Engineer: The target is a DUF3467 domain-containing protein from Bacillota, and this sequence may be just one domain of it: MKYANGFTINATGHECFLTFLQTRPNGETKQTEEVETIVMTEQMARQMIVALAKVYNKVDTDRSAKKKVDVKENGQLS

The starting design is a minibinder of 75 residues: NDPDEGLSPAEAHMRVRLARIWEGLASVLLESKRNGGKSVQITFEIDPNLSKKERRRIIRRANRAAKAYLAAAAQ

A model of the two together, with the target as the first chain:
């Protein structure tokens, strides 16, 4: 199983580099290693952003509806 | 929907890791676009011990960053 607990992202005007990192204890210090680098075009990175937004966008919609229902009304999700 | 509903602890942490990547991509691409395509680098560390509220905050922040980039890219 590949494990990564960090990452670095670099973007140029043409490409986006996503580097996954693993940081682990090494005695009294920390040691960080690169696990893998994925290179994608800006277009692919943009599509990834859109896809992730679709996955998570529903949470904000539900919170907005809940904010509308004040404590003095019912205060319950409907 | 609750982002953690029906997820194991491992699955919930995986979603936070994806959200951090999401925020990083949007932030780096936005900054690069503002600097005329100049190289930009951002590094994140993923904390395995986040509370449910902290995970939700991270996802919301990532969503805001993505919206900002997509709005700028549409121009």
């Amino acid at each position: 199983m590949k494990y990564a607990n960090g990452f670095t992202i670099n973007a140029t005007g043409h490409e986006c580099f996503l580097t996954f990192l693993q940081t682990r204890p090494n005695g009294e210090t920390k040691q960080t290693e690169e696990v893998e680098t994925i290179v994608m075009t800006e277009q692919m990175a943009r599509q990834m952003i859109v896809a992730l937004a679709k996955v998570y966008n529903k949470v904000d919609t539900d919170r907005s509806a809940k904010k509308k229902v004040d404590v003095k009304e019912n205060g319950q999700l409907s | 929907n609750d982002p953690d509903e029906g997820l194991s602890p491992a699955e919930a942490h995986m979603r936070v890791r994806l959200a951090r990547i999401w925020e990083g991509l949007a932030s780096v691409l936005l900054e690069s676009k503002r600097n005329g395509g100049k190289s930009v680098q951002i590094t994140f560390e993923i904390d395995p011990n986040l509370s449910k509220k902290e995970r939700r905050r991270i996802i919301r922040r990532a969503n805001r960053a993505a919206k900002a980039y997509l709005a700028a890219a549409a121009q």

Where does it sit on the target?

Analyst: The site combines beta strands with a neighboring helix. The binder pairs its own strand with a target strand and lays two helices over the adjoining surface. All the structures and outcomes here are computed predictions, and none has been checked by experiment.

Engineer: Each mutant builds on the current lead and is compared with it, beginning with the starting design. The first combines Ser39→Ala, Thr43→Val and Ala66→Asn. Ser39, in a loop, grazes target Ala11; Thr43, on the strand, hydrogen-bonds to target Thr8; and Ala66, in helix 2, brushes target Ile49. What happens?

Analyst: The combination is predicted to destabilize the complex, and no reliable pose emerges. Valine lacks threonine's hydrogen-bonding hydroxyl, and asparagine may crowd a hydrophobic spot, but the effects cannot be separated.

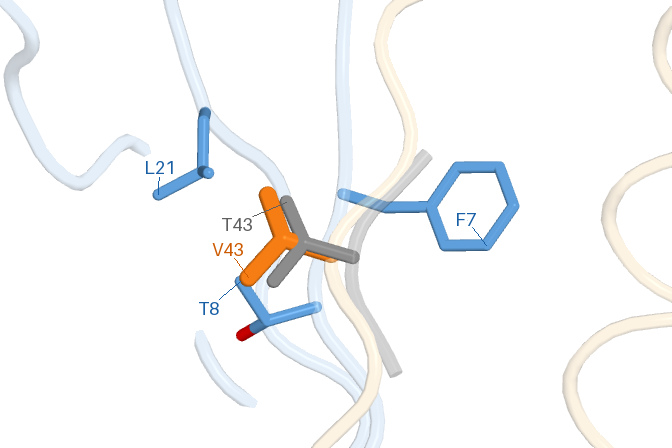
Thr43→Val beside target Phe7, Thr8 and Leu21, with the old side chain gray, the new one orange and target residues blue. Dashes in these pictures mark polar contacts in a single prediction; the text follows the consensus of the predictions, so the two can differ.

Engineer: What about Ile46→Val? This strand residue pairs its backbone with target Asn5 and rests against both Asn5 and Phe7.

Analyst: It is predicted to be harmless, though it is not adopted. Valine keeps no persistent target contact, while binder Leu70 picks up target Arg46, which might compensate.

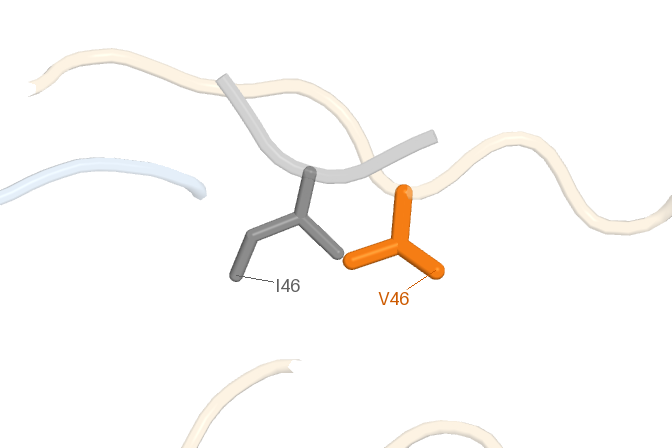
Ile46→Val, with the old binder overlaid on the new pose and no target residue near enough to draw.

Engineer: In helix 2, Tyr69 hydrogen-bonds to target Glu42 and lies against target Arg46 and Ile49. How does Tyr69→Trp fare?

Analyst: It is a predicted loss, with the binder's placement left uncertain. Tryptophan is bulkier and has no hydroxyl, so it may fit poorly against the target helix.

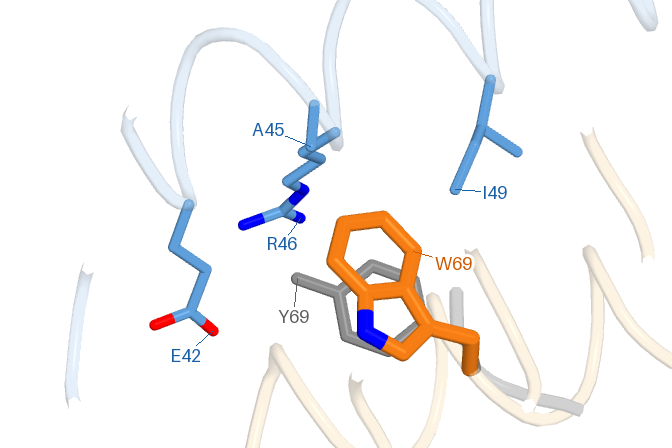
Tyr69→Trp beside target Glu42, Ala45, Arg46 and Ile49.

Engineer: And Arg20→Gln, in helix 1, where arginine leans on target Phe7?

Analyst: The predicted effect is neutral, so arginine stays. Glutamine touches the same ring, suggesting that this contact needs no positive charge.

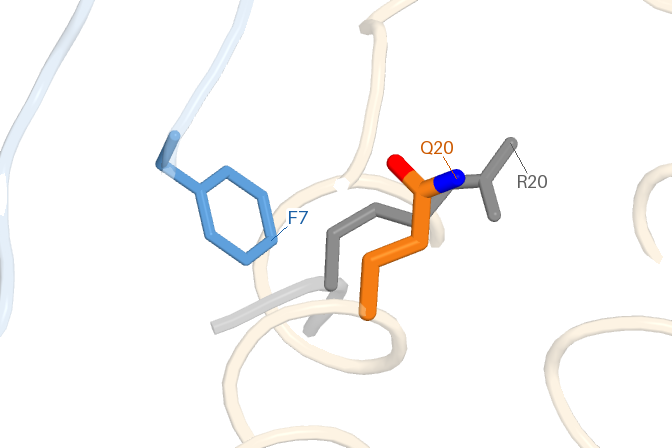
Arg20→Gln beside target Phe7.

Engineer: On the strand, Gln41 lies against target Thr8 and Asn10. What does Gln41→Tyr do?

Analyst: It makes little predicted difference and is left behind. Tyrosine keeps both neighbors, and binder Val40 adds a backbone hydrogen bond to target Asn10. A ring apparently offers little extra on this polar patch.

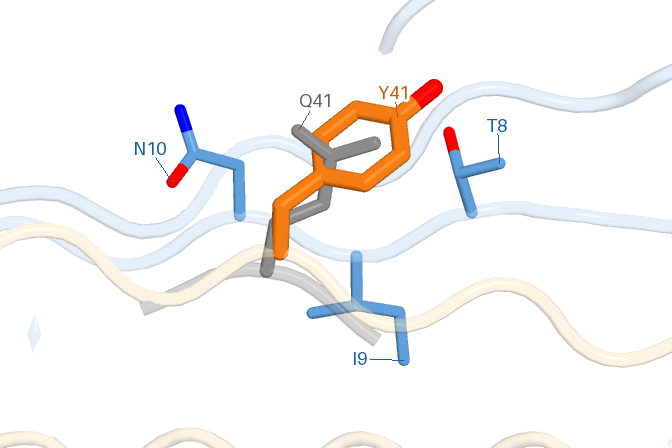
Gln41→Tyr beside target Thr8, Ile9 and Asn10.

Engineer: How about Asn1→Tyr, at the binder's N-terminus, where asparagine has no lasting target contact?

Analyst: Neither gain nor loss is predicted, and the current lead stands. Tyrosine reaches target Arg63, but a contact from a presumably mobile chain end may be worth little.

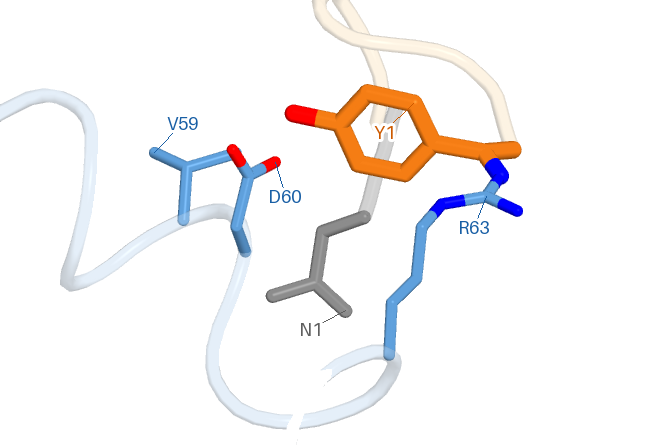
Asn1→Tyr near target Val59, Asp60 and Arg63, with the old binder overlaid on the new pose.

Engineer: The next mutant has Leu29→Ile, Phe44→Arg and Ala73→Val. Leu29, in helix 1, touches target Ala45. Phe44, on the strand, meets target Phe7 through backbone hydrogen bonding and packing. Ala73, in helix 2, just reaches target Arg46.

Analyst: Together they are predicted to be harmless, and none is kept. Ile29 meets target Cys16 and Glu42, Arg44 retains both interactions with target Phe7, and Val73 settles against target Arg46. Elsewhere, binder Ser32 gains contact with target Ala11 and binder Gln41 hydrogen-bonds to target Asn10, while binder Arg15 loses its backbone bond to target Tyr56. These effects may offset one another.

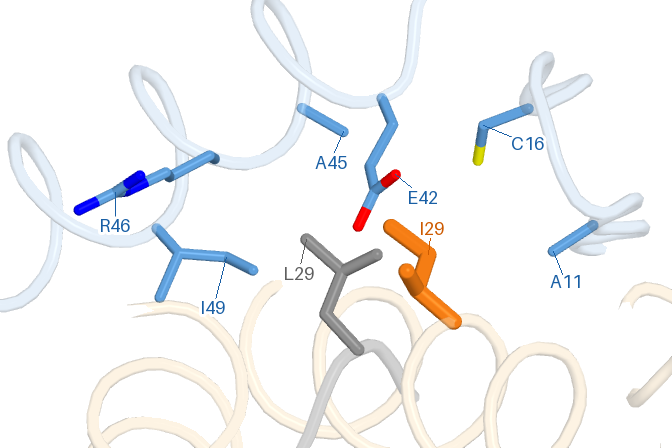
Leu29→Ile among target Ala11, Cys16, Glu42, Ala45, Arg46 and Ile49.

Engineer: What about Tyr69→Arg, replacing the tyrosine that bonds to target Glu42 and rests on target Arg46 and Ile49?

Analyst: That is predicted to be harmful, and it yields no dependable pose. Arginine could in principle pair with the glutamate, but it also brings positive charge near target Arg46. Given the tryptophan result, this spot seems to prefer tyrosine's particular shape and hydroxyl.

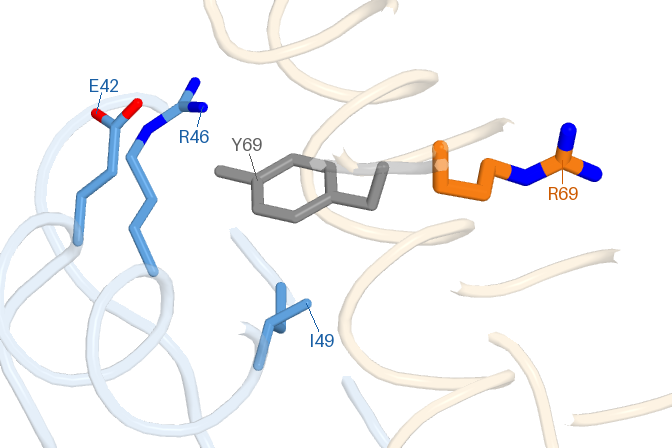
Tyr69→Arg beside target Glu42, Arg46 and Ile49.

Engineer: In helix 1, Arg17 only skims target Tyr3 and Ala4. What comes of Arg17→Phe?

Analyst: It is predicted to stabilize the complex, and this mutant becomes the current lead. The new ring nestles against target Phe7 and Phe20. That aromatic patch probably suits a hydrophobic ring better than a flexible, charged chain that is costly to take out of water.

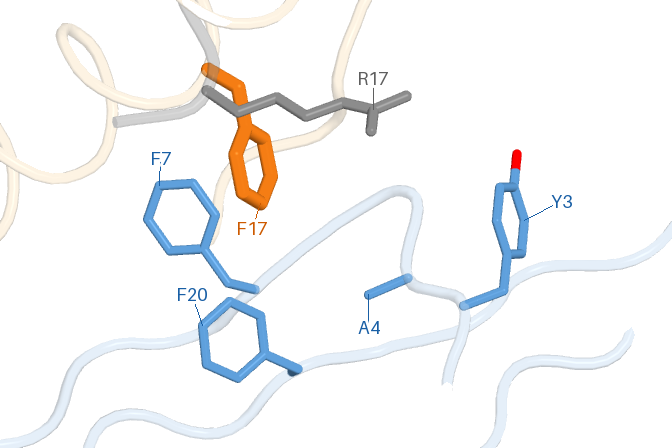
Arg17→Phe beside target Tyr3, Ala4, Phe7 and Phe20.

Engineer: With Phe17 in place, binder Arg20 still touches target Phe7. What does Arg20→Lys do?

Analyst: It is predicted to be neutral and is not retained. Lysine keeps the contact, plausibly through its similar hydrocarbon stem, while binder Ile46 stops packing against target Asn5.

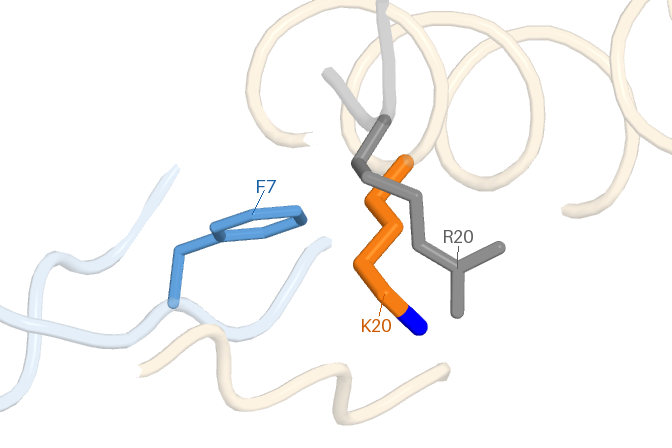
Arg20→Lys beside target Phe7.

Engineer: Now take Arg20→Ala, Ser32→Lys and Ala73→Leu. Arg20 rests on target Phe7, Ser32 in helix 1 hydrogen-bonds to the backbone of target Thr12, and Ala73 grazes target Arg46.

Analyst: This is a large predicted gain, and all three join Phe17 in the current lead. Ala20 still touches target Phe7, and Leu73 lies against target Arg46. Lys32 runs along target Ala11, Thr12 and Gly13, hydrogen-bonds to that glycine's backbone and forms a salt bridge with target Glu42.

The binder also repositions. Its Ser39 now touches and hydrogen-bonds to target Thr12, while its Val28 leaves target Asn10, its Leu70 leaves target Val50, and its Tyr69 gives up the bond to target Glu42. Lysine's reach and charge offer an appealing explanation, but no change is isolated, so the credit belongs to the set.

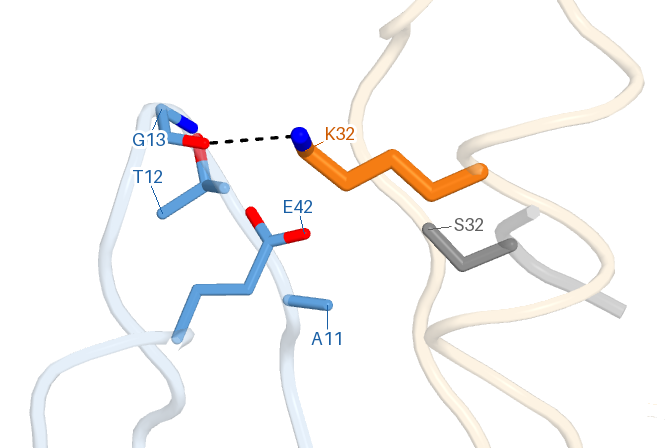
Ser32→Lys beside target Ala11, Thr12, Gly13 and Glu42.

Engineer: What about Phe44→Glu? The phenylalanine both lies against target Phe7 and pairs with its backbone.

Analyst: It is predicted to be harmless, though phenylalanine stays. Glutamate preserves both interactions. Binder Ile21 gains contact with target Leu18, and binder Arg56 comes near the similarly charged target Arg63. Backbone pairing probably matters more here than an aromatic side chain.

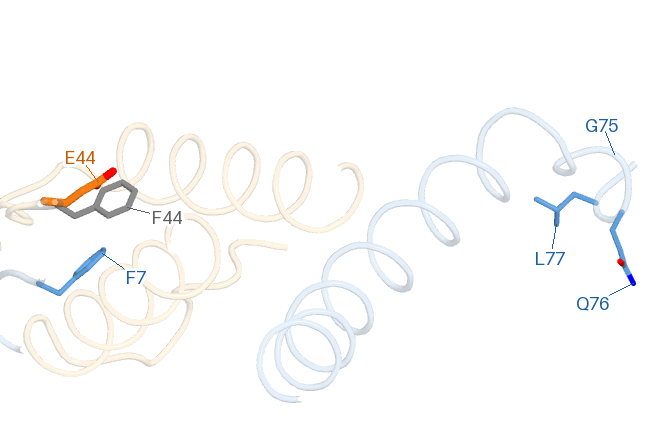
Phe44→Glu near target Phe7, Gly75, Gln76 and Leu77.

Engineer: Another mutant combines Asp2→Lys, Phe44→Asn and Ile46→Asn. Asp2, in the opening loop, has no regular target partner, while Phe44 and Ile46 pair with the backbones of target Phe7 and Asn5, respectively.

Analyst: The set is predicted to destabilize the complex. The pose moves, yet both asparagines keep the backbone pairing and pack against their partners, and Lys2 remains unengaged. The contacts do not explain the loss. Asparagine generally favors strands less than the residues it replaces, but no single change can be blamed.

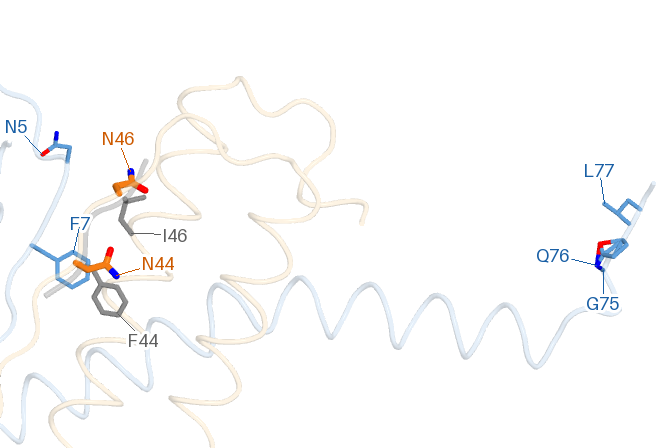
Phe44→Asn and Ile46→Asn near target Asn5, Phe7, Gly75, Gln76 and Leu77.

Engineer: And Phe17→Trp with Phe44→His and Arg61→His? Phe17 now covers target Ala4, Asn5, Gly6, Phe7 and Phe20. Phe44 pairs and packs with target Phe7, and Arg61, in helix 2, makes no consistent target contact.

Analyst: The result is a predicted loss. The binder shifts, although Trp17 and His44 keep their predecessors' contacts and His61 finds none. Tryptophan's bulk might disturb the fit, but the contacts reveal no cause, and either histidine could contribute.

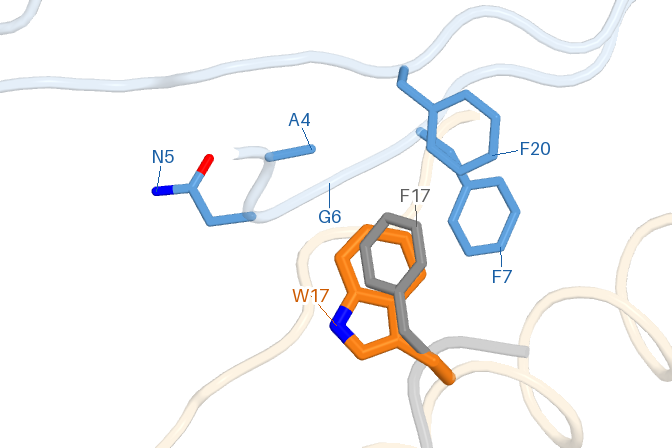
Phe17→Trp beside target Ala4, Asn5, Gly6, Phe7 and Phe20.

Engineer: In the current lead, Gln41 touches target Thr8. How does Gln41→His compare?

Analyst: It is predicted to be about level, so glutamine remains. The pose adjusts, and histidine touches target Asn10 instead. Taken with the tyrosine result, this suggests a tolerant strand position.

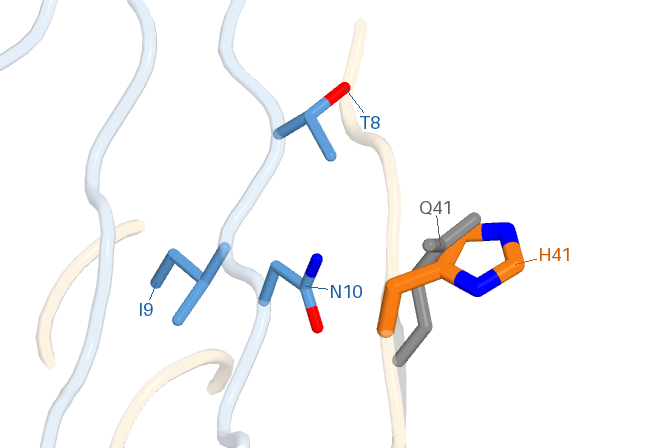
Gln41→His beside target Thr8, Ile9 and Asn10.

Engineer: What about Ile58→Tyr, at a helix 2 position with no sustained target contact?

Analyst: The prediction is essentially unchanged, as is the current lead. Tyrosine finds no partner either, which probably explains the indifference, although binder Lys32 loses its packing against target Gly13.

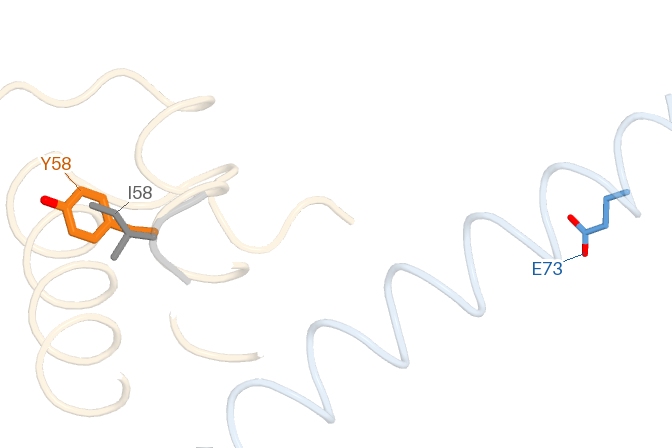
Ile58→Tyr near target Glu73.

Engineer: Consider Asn1→Gln, Phe44→Leu and Glu54→Lys. Neither Asn1 nor Glu54, in helix 2, steadily engages the target, while Phe44 has its backbone bond and packing with target Phe7.

Analyst: These are predicted to be harmless together and are not carried forward. In a shifted pose, Gln1 makes a backbone hydrogen bond with target Arg63, Leu44 keeps both interactions, and Lys54 stays free. Binder Lys32 no longer packs against target Gly13. Again, the strand pairing seems able to do without the ring.

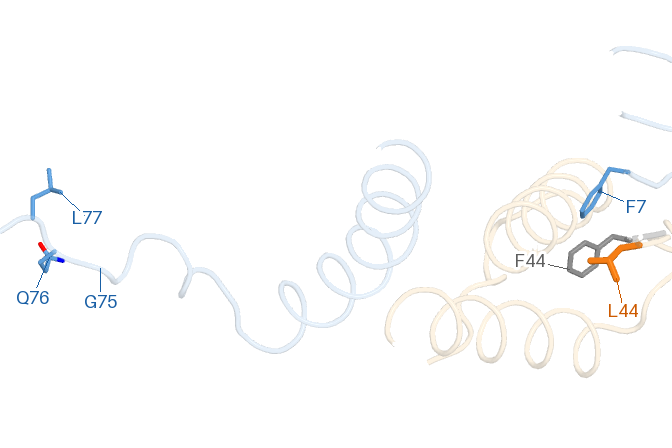
Phe44→Leu near target Phe7, Gly75, Gln76 and Leu77.

Engineer: In helix 1, Leu29 now sits against target Cys16 and Glu42. What does Leu29→His do?

Analyst: It is predicted to destabilize the complex severely, leaving no trustworthy pose. A rigid, polar ring may be hard to bury here. Isoleucine is tolerated in an earlier combination, which fits a preference for an aliphatic side chain.

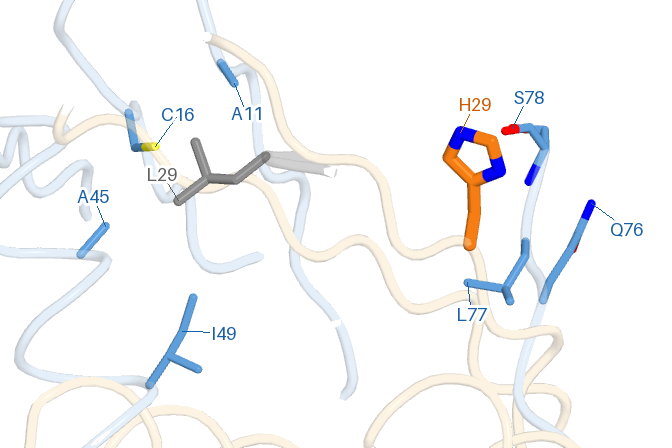
Leu29→His overlaid on the earlier design's pose, near target residues including Ala11, Cys16, Ala45 and Ile49.

Engineer: And Asp4→Glu, in the opening loop, where aspartate has no lasting target contact?

Analyst: It is predicted to be helpful and enters the current lead. The pose moves, but glutamate makes no persistent contact either, so the contacts leave this gain unexplained.

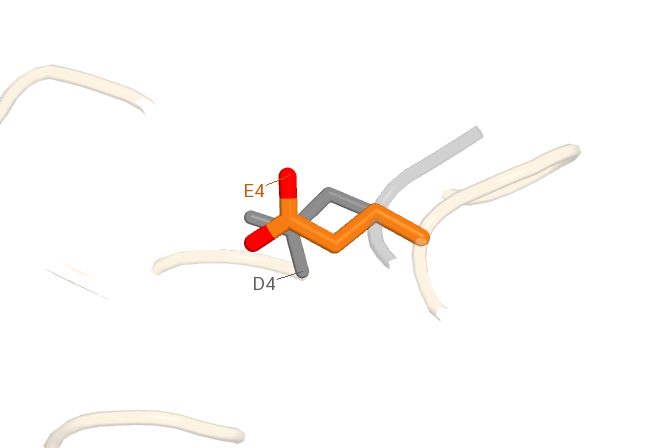
Asp4→Glu, with the old binder overlaid on the new pose and no target residue near enough to draw.

Engineer: Which design comes out best overall?

Analyst: The one carrying Asp4→Glu, Arg17→Phe, Arg20→Ala, Ser32→Lys and Ala73→Leu. It shows a large predicted gain over the start and has a confidently modelled interface. Its sequence is: NDPEEGLSPAEAHMRVFLAAIWEGLASVLLEKKRNGGKSVQITFEIDPNLSKKERRRIIRRANRAAKAYLAALAQ

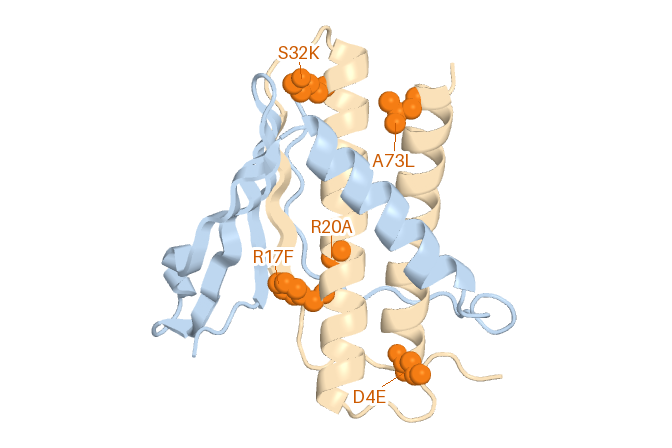
The final complex, with the target pale blue, the binder pale orange and side chains that differ from the start as orange spheres.

Engineer: So what does this target want from a binder?

Analyst: The predictions favor a paired strand beside a hydrophobic helix face. Binder Val40, Ile42, Phe44 and Ile46 bond backbone to backbone with target Ala11, Ile9, Phe7 and Asn5. Side chains at binder positions 41 and 44 have some freedom, although the combinations containing Asn44 or His44 are predicted losses.

On helix 1, they favor phenylalanine at 17, joining binder Ile21 over target Phe7 and Phe20, while position 20 needs neither length nor charge. Binder Leu18, Trp22, Leu25 and Val28 continue the hydrophobic face, though no mutant probes them. Position 29 appears to need an aliphatic residue. Lysine at 32, reaching target Glu42 and the backbone of target Gly13, is favored as part of a set with binder Ala20 and Leu73. On helix 2, tyrosine is preferred at 69, against target Arg46 and Ile49. Glutamate at binder position 4 is favored for no evident reason.

The predictions argue most strongly against histidine at binder position 29, and also against tryptophan or arginine at 69. They advise caution with the combinations that alter binder positions 39, 43 and 66, put asparagines at 44 and 46, or enlarge 17 to tryptophan, where the responsible change remains unknown.